Side-chain replacements in an antibody Fv directed at CutA

The target was the divalent-cation tolerance protein CutA from Thermus thermophilus. Its site combined a helical surface rich in charged residues with neighbouring strands and loops bearing aromatic, proline and acidic side chains. All structures and outcomes described here were computed, and none was measured.

Target sequence: MEEVVLITVPSEEVARTIAKALVEERLAACVNIVPGLTSIYRWQGEVVEDQELLLLVKTTTHAFPKLKERVKALHPYTVPEIVALPIAEGNREYLDWLRENTG

Starting Fv: VH: QVQLVQSGAEVKKPGASVKVSCKASGYTFGVDSIHWVRQAPGQGLEWMGYILLELGMTNYHQNFKDRVTMTRDTSISTAYMELSRLRSDDTAVYYCARYEYDLEGFVIKFPWGQGTTVTVSS VL: DIVMSQSPSSLSASVGDRVTITCKSSQSLFRHKMEKNMFAWYQQKPGKSPKLLIYWAYTRSSGVPDRFSGSGSGTDFTLTISSLQPEDFATYYCQQSRSGLTFGQGTKLEIK

Predicted structure:
């Protein structure tokens, strides 16, 4: 099953490091790096605002466990955001390519 | 291990441009970025920006973004910093530093280049 | 930019002295999702490129002697050298990496 995994990161350097590792190790077929993320969240009773980047990681359910552990090893956050969403529908040829380049 | 070798000293007149090179050797796995930092005589360190060596993406400090251009040639593992419309207060030693990825991703670690002296005089 | 203010700008001391150098930032350097202060200390000797001493406010870089220690959080940071050695006479810079990179103006440590 194909998935998009959402990962937030603090800097372009971290984004590039994670994206390159995941693609080179075939844990993802593609990673989009989206700059300009404003994150508003609660931290120990206070509302905090930060600037981050968003990774859109194209992968499979089968690859996800190893992908998660690899991201945790590279990510500087104490509790990194790593959230998988199933792809309900898509262009068949693209999804075939995704599966062929994952695993 | 990783070494950064910079181009030689330059003497320029005001209004000219200078292009400093920084050749990397001893490649390591991870993100390849080159940071540029300058130091005027008797002055402190001033961060100018960086370039991601593989992708060519740049991030310039506001004070330089209208005069600096950072480029690279991946075939020879070399980064370049060009500063245009030179003024006498651009006289400085210009350092490159290769950022090797680690979890400290927000500090410039080893290695640094040896520095390139640029003198701007009328 | 986050402004980094070092104090003092210069300092004279003797071998064996204990010295402190302070650095204050215009904004908090704490990054909540890392639980770290994006703050570092560098040492630079004449004619040499800078050397990382301390990162995350108090973590010594590899090979740095334990007489160097860092402390502080948020906006106020201190570098302490517990017993000066002859090789410690240098200029010291603080650096923030919370938003871009900026260095303090430097503190020149001279032999008395």

Residues are numbered sequentially along each chain, not by an antibody scheme, and those without a heavy-chain or light-chain label belong to CutA.

In the starting model, the heavy chain covered the helices. Heavy-chain L52, L55 and M57 gathered around R16, heavy-chain E54 paired with K20, and heavy-chain Y50 hydrogen-bonded to E12. Light-chain residues 31 to 35, in CDR-L1, lay across the strands and loops.

Round 1 modelled heavy-chain L55Y, which appeared to leave binding about the same. The leucine in CDR-H2 had rested against R16, and the tyrosine did likewise. Other heavy-chain residues gained contact with E13, while heavy-chain E54 lost its salt bridge to K20. The larger ring offered no evident advantage and was not kept.

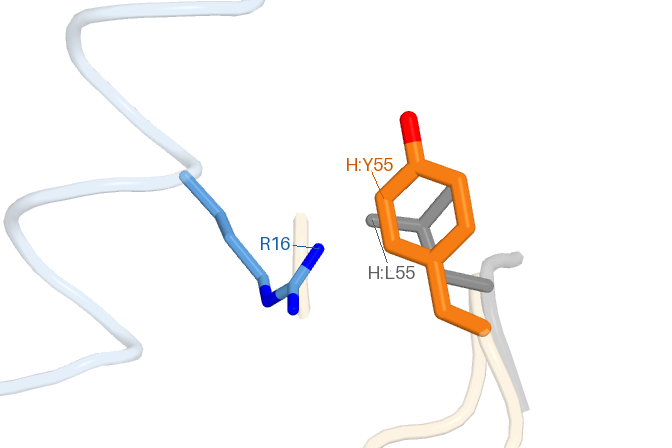
Heavy-chain L55Y beside R16, with the old side chain in gray, the new one in orange and the target in blue. Each close-up shows one of several predicted models, with close polar atoms joined by dashes; only those that persist from model to model count as bonds in the text.

In round 2, the light-chain K33S variant was predicted to be a far weaker binder than the starting design. The lysine had lain against Y41 and Y77, formed a salt bridge with E52 and shared a backbone hydrogen bond with T78. With serine, the Fv could not be placed reliably. Serine probably lacked both the reach to cover the rings and the charge to meet E52, and lysine was retained.

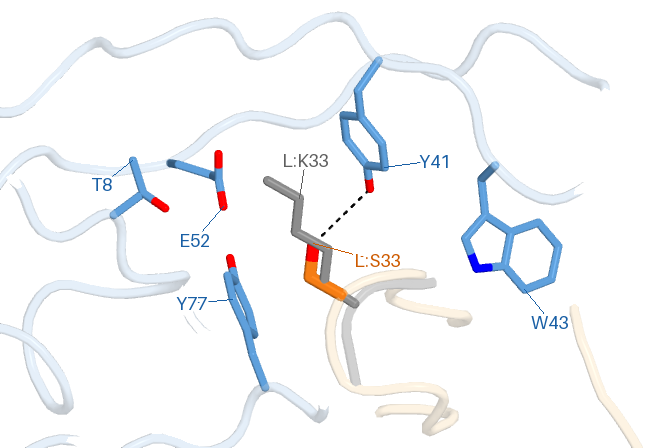
Light-chain K33S with target residues Y41, W43, E52 and Y77.

For round 3, heavy-chain S33T/light-chain F30Y, the predicted outcome was essentially unchanged affinity. Neither original residue had a persistent contact with CutA. The threonine only grazed E13 and the tyrosine found no steady partner, so these conservative replacements added little to the interface. Neither was carried forward.

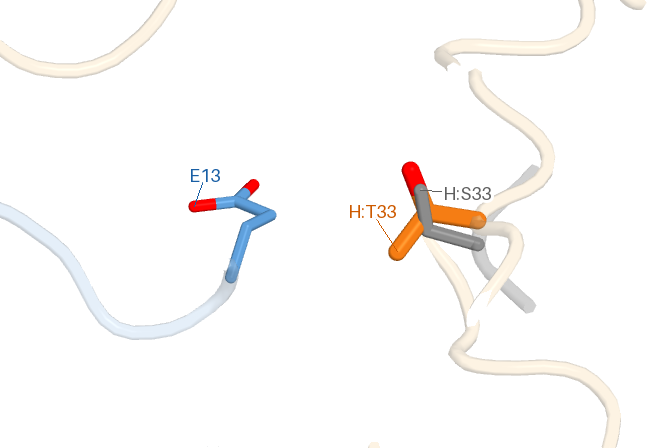
Heavy-chain S33T with target residue E13.

Adopting light-chain R31F, in round 4, would have left the starting design much the better binder by prediction. The arginine had leaned on P10, whereas the phenylalanine variant yielded no dependable bound arrangement. A rigid, uncharged ring may have been a poor substitute for a flexible cation near the acidic D50, and the arginine stayed.

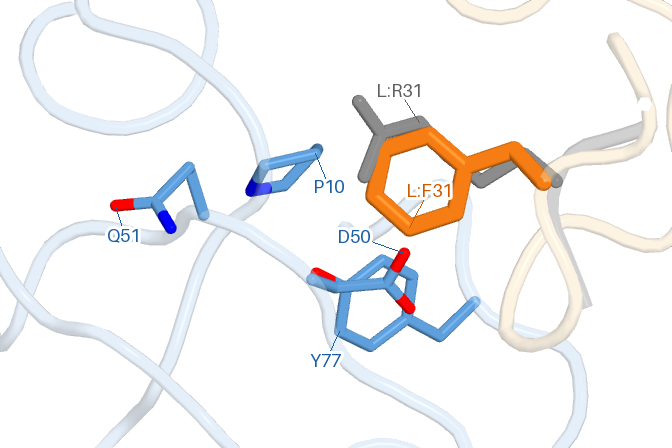
Light-chain R31F with target residues P10, D50, Q51 and Y77.

Round 5 modelled heavy-chain V31I/light-chain R31Q, and the pair appeared to impair binding. The valine in CDR-H1 had only brushed R16 and T17, while the isoleucine settled against E13. The glutamine exchanged the arginine's contact with P10 for packing and a hydrogen bond at Y77. These new contacts did not explain the loss, which could not be assigned to either replacement alone. Both were dropped.

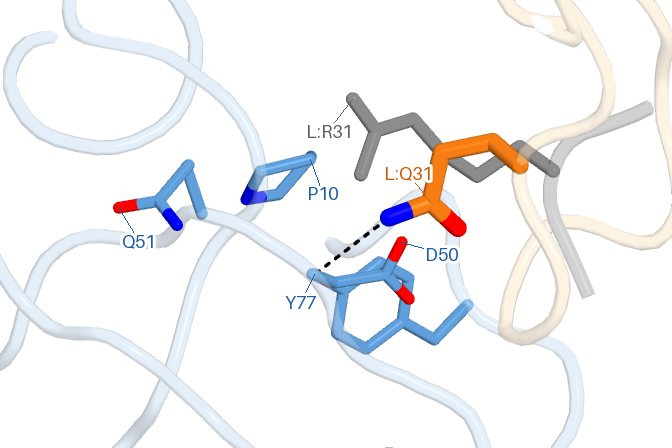
Light-chain R31Q with target residues P10, D50, Q51 and Y77.

The heavy-chain L55D/E104K variant of round 6 was predicted to bind more strongly than the starting design. Where leucine had simply touched R16, aspartate formed salt bridges with R16 and K20, a natural match for this basic stretch of helix. In CDR-H3, the glutamate had lacked a steady partner, and the lysine lightly touched A73, H75 and P76. Heavy-chain M57 gained contact with E12 as heavy-chain Y50 lost its hydrogen bond there. Better charge matching was a plausible cause, although the two replacements were not separated. Both entered the best design so far.

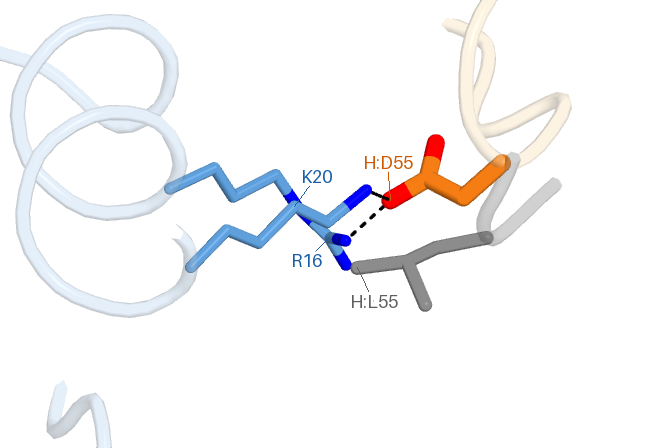
Heavy-chain L55D with target residues R16 and K20.

For round 7, heavy-chain V31I/light-chain R31T, the predicted outcome was a large loss of affinity. Beforehand, the valine had skimmed E13 and T17 and the arginine had rested on P10; afterwards, no trustworthy complex emerged. The same isoleucine had accompanied a smaller loss in round 5, which hinted that the short, branched threonine replaced arginine less well than glutamine did. The pair was discarded.

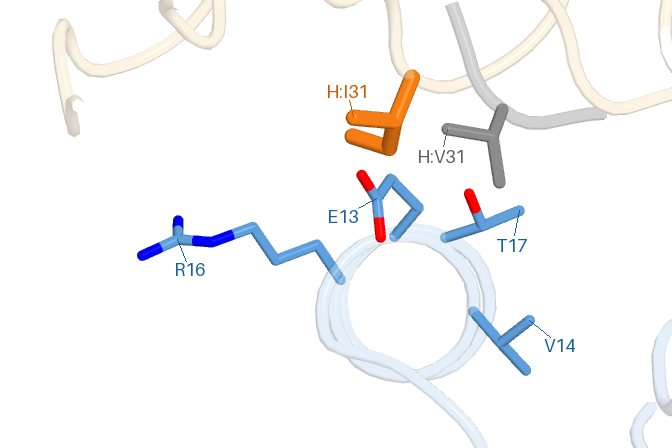
Heavy-chain V31I with target residues E13, V14, R16 and T17.

With heavy-chain L52F/M57A, in round 8, the best design so far was predicted to be outperformed. The leucine had by then only marginal contact with E13 and R16, whereas phenylalanine spread across E12, E13 and R16. Alanine largely gave up the methionine's hold on E12 and R16. Heavy-chain Y50 regained its hydrogen bond to E12 and heavy-chain V31 met R16, though heavy-chain Y101 left V14. An aromatic face can cover the aliphatic stems of charged residues, and the smaller neighbour may have made room for it. The replacements were carried forward together, with the credit shared.

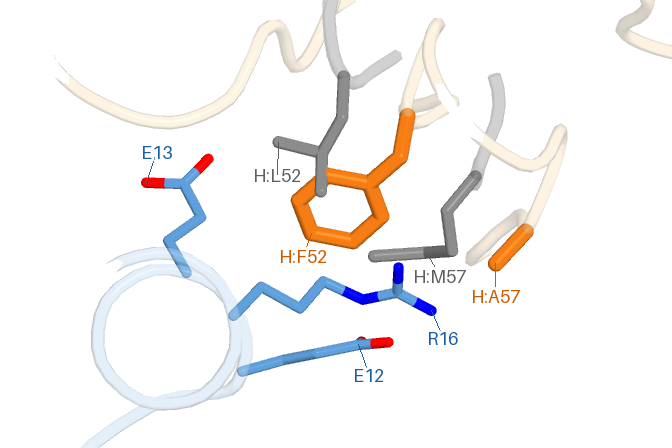
Heavy-chain L52F/M57A with target residues E12, E13 and R16.

Round 9 modelled heavy-chain V31I/light-chain S97F, which appeared to weaken binding. The isoleucine traded the valine's contact with R16 for one with E13, and its backbone hydrogen-bonded to T17. Light-chain position 97 had no lasting target contact in either form. Despite some added CDR-H3 packing, heavy-chain S33 lost a hydrogen bond to E13 and light-chain E35 came away from T78, suggesting a less favourable seating. Neither replacement was kept.

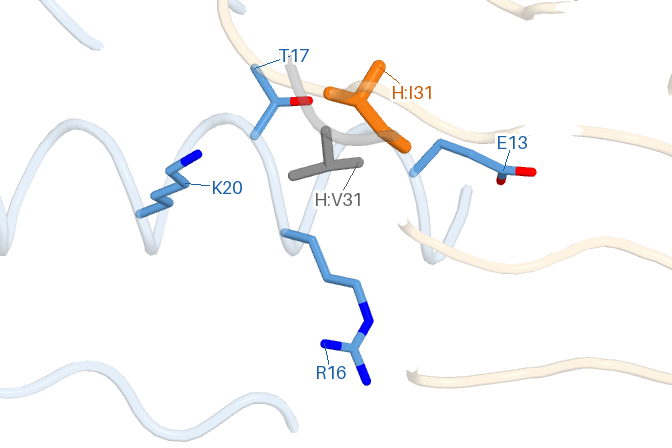
Heavy-chain V31I with target residues E13, R16, T17 and K20.

In round 10, the heavy-chain Y101E/K104P variant was computed to be a weaker binder than the best design so far. The tyrosine had only grazed E13, and the glutamate lay against T17 and hydrogen-bonded to it. Proline, however, lost the lysine's hydrogen bond to the K72 backbone, and the bond from heavy-chain S33 to E13 also disappeared. Removing a large ring or restricting the backbone could each have reshaped CDR-H3. Both replacements were set aside.

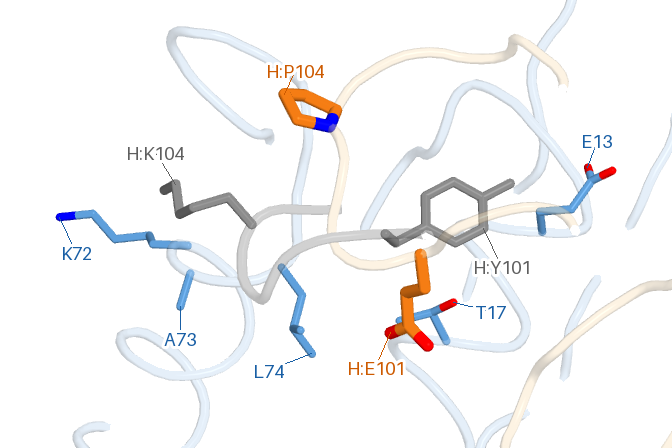
Heavy-chain Y101E/K104P with target residues E13, T17, K72, A73 and L74.

For round 11, heavy-chain D55Q, the prediction was little or no change in affinity. The aspartate's salt bridge to R16 gave way to a glancing contact from the neutral amide. That bridge therefore seemed dispensable in this setting, a caution against crediting the gain in round 6 to the aspartate's charge alone. Aspartate remained in place.

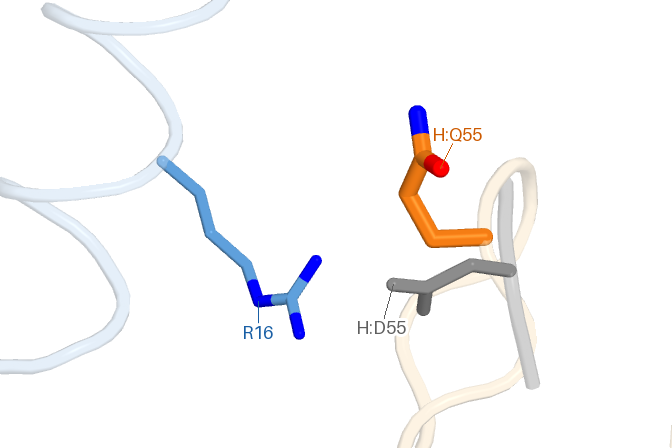
Heavy-chain D55Q with target residue R16.

Had heavy-chain E100L been adopted in round 12, it would have roughly matched the best design so far in predicted binding. Neither side chain engaged CutA steadily. Elsewhere, K20 switched its salt bridge from heavy-chain E54 to heavy-chain D55, heavy-chain F29 reached R70, and heavy-chain S33 lost its bond to E13. These shifts may have offset one another, and the glutamate was retained.

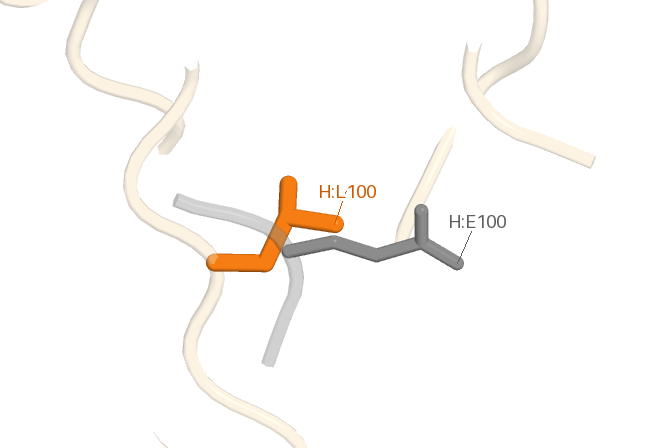
Heavy-chain E100L, with no target residue near enough to be drawn.

Round 13 modelled heavy-chain K104F/light-chain K33V, and binding appeared to be severely impaired. The heavy-chain lysine had bonded to the K72 backbone, while the light-chain lysine had engaged Y41, Y77, E52 and T78. The variant had no reliable position on CutA. A contribution from the phenylalanine could not be excluded, but the resemblance to round 2 suggested that a short, uncharged residue, polar or not, suited light-chain position 33 poorly. Both lysines stayed.

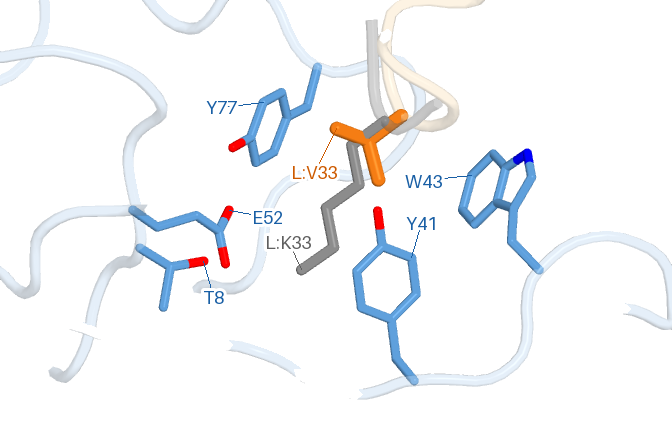
Light-chain K33V with target residues Y41, W43, E52 and Y77.

The variant of round 14, heavy-chain V31I alone, was predicted to bind more weakly than the best design so far. Valine had rested on R16, whereas isoleucine lay against T17 and bonded to it through the backbone. Heavy-chain F52 left E12 and E13 and met K20, whose salt bridge passed from heavy-chain E54 to heavy-chain D55. One extra methylene group apparently sufficed to disturb the fit along the helix, and it may have contributed to the earlier losses involving this replacement. Valine was kept.

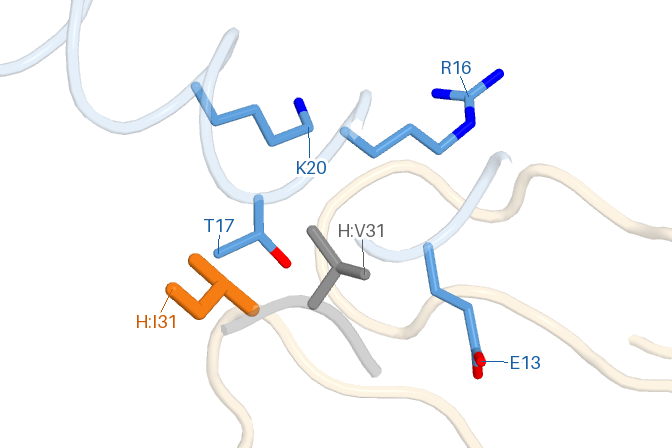
Heavy-chain V31I with target residues E13, R16, T17 and K20.

For round 15, heavy-chain V31I/S33L, the predicted outcome was a loss of affinity. The isoleucine contacted T17 and K20 in place of R16. The serine had both touched and hydrogen-bonded to E13, but leucine, which has no hydroxyl to offer a carboxylate, scarcely met it. Heavy-chain Y50 also lost its bond to E12. Since the isoleucine was unfavourable alone, the leucine's share remained uncertain, and neither was adopted.

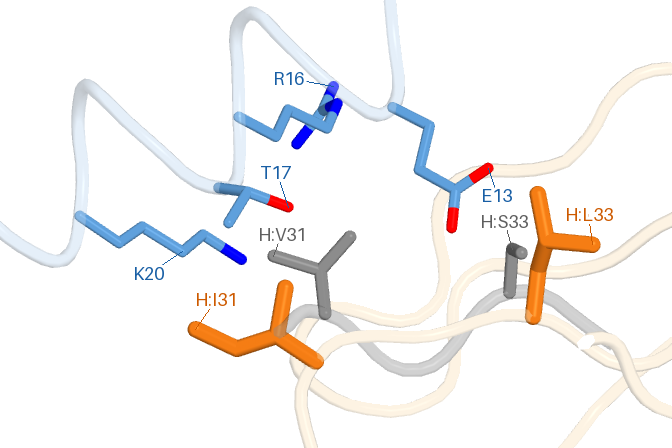
Heavy-chain V31I/S33L with target residues E13, R16, T17 and K20.

Accepting heavy-chain G30P/light-chain R31I, in round 16, would have left the best design so far well ahead in predicted binding. In that design the arginine rested on P10, hydrogen-bonded to the backbones of P10 and Q51, and formed a salt bridge with D50. Isoleucine, whose side chain can make none of those polar interactions, merely brushed P10 and Y77. The proline lost the glycine's faint contacts with T17 and K20. Removal of the arginine was the likelier cause of this large loss, though proline may also have strained CDR-H1. The pair was rejected.

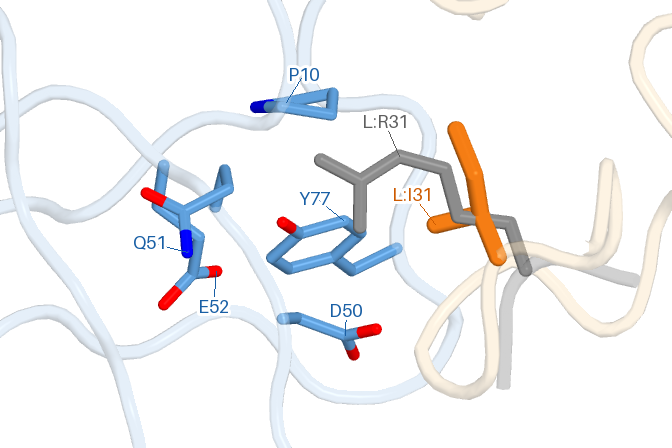
Light-chain R31I with target residues P10, D50, Q51, E52 and Y77.

Round 17 modelled heavy-chain V31T/light-chain R31T, which appeared to weaken binding greatly. The heavy-chain threonine gave up R16 and only skimmed T17. The light-chain threonine kept none of the arginine's interactions with P10, D50 and Q51. Although the effects were again confounded, the result agreed with every other replacement of this arginine and suggested a need for its length and charged, hydrogen-bonding tip. Neither threonine was carried forward.

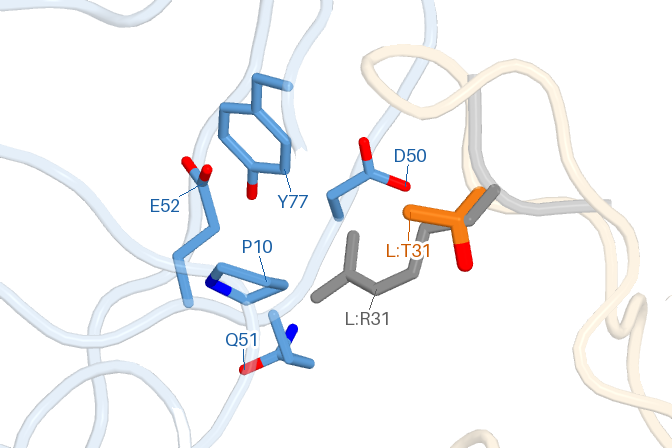
Light-chain R31T with target residues P10, D50, Q51, E52 and Y77.

In round 18, the heavy-chain G105S variant was predicted to be a stronger binder than the best design so far. Neither glycine nor serine at this CDR-H3 position made a sustained contact with CutA, so direct contacts did not explain the gain. Elsewhere, heavy-chain E54 lost its packing against K20 but also moved away from the like-charged E24. Relief of that repulsion or a less flexible loop might have helped, and the serine was kept.

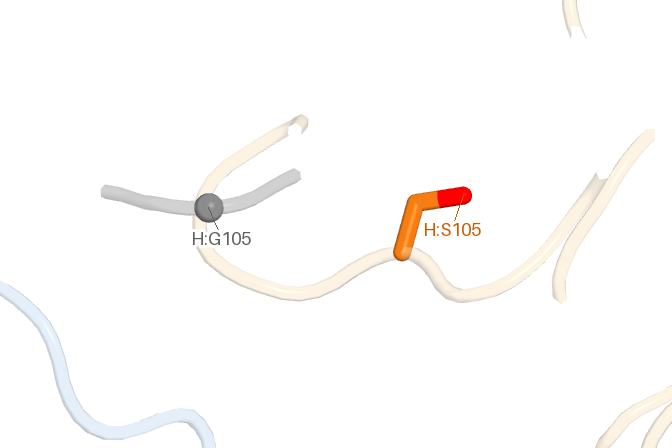
Heavy-chain G105S, with the old binder laid onto the new pose and no target residue near enough to be drawn.

The best design overall thus carried heavy-chain L52F/L55D/M57A/E104K/G105S with an unchanged light chain. It was predicted to bind far better than the starting Fv, and its interface was modelled with confidence.

Final Fv: VH: QVQLVQSGAEVKKPGASVKVSCKASGYTFGVDSIHWVRQAPGQGLEWMGYIFLEDGATNYHQNFKDRVTMTRDTSISTAYMELSRLRSDDTAVYYCARYEYDLKSFVIKFPWGQGTTVTVSS VL: DIVMSQSPSSLSASVGDRVTITCKSSQSLFRHKMEKNMFAWYQQKPGKSPKLLIYWAYTRSSGVPDRFSGSGSGTDFTLTISSLQPEDFATYYCQQSRSGLTFGQGTKLEIK

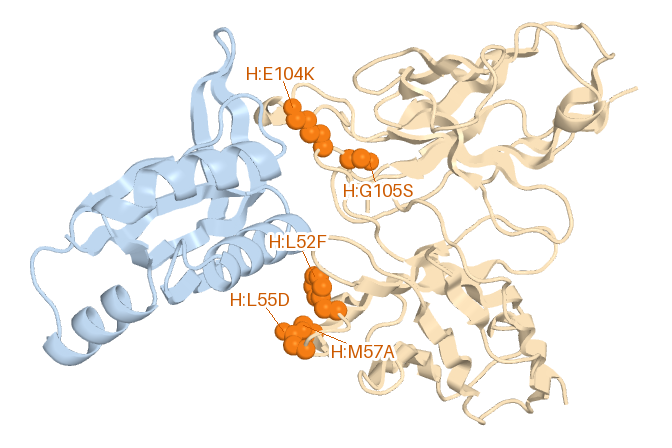
The whole final complex, with CutA in pale blue, the Fv in pale orange and the side chains that differ from the start as orange spheres.

On the strands and loops of CutA, the predictions favoured long, positively charged side chains at two positions: light-chain R31 beside P10 and D50, and light-chain K33 running along Y41 and Y77 to E52. Light-chain H32, M34 and E35 covered the surface around W43 and Y77, and light-chain R98 paired with D50, although these positions were never varied.

On the helices, the predictions favoured valine at heavy-chain position 31 and an aromatic heavy-chain F52 over E12, E13 and R16, combined with a small heavy-chain A57. Hydrogen bonds ran from heavy-chain S33 and H35 to E13 and from heavy-chain Y50 to E12. Acidic heavy-chain E54 and D55 faced K20 and R16, though glutamine served about as well at the latter position. In CDR-H3, the rings of heavy-chain Y99, Y101 and F106 supplied packing, heavy-chain K104 was favoured jointly with heavy-chain D55, and serine was preferred to glycine at heavy-chain position 105. The predictions argued against enlarging heavy-chain V31 to isoleucine, against heavy-chain Y101E/K104P, and most strongly against placing an uncharged residue at light-chain position 31 or 33.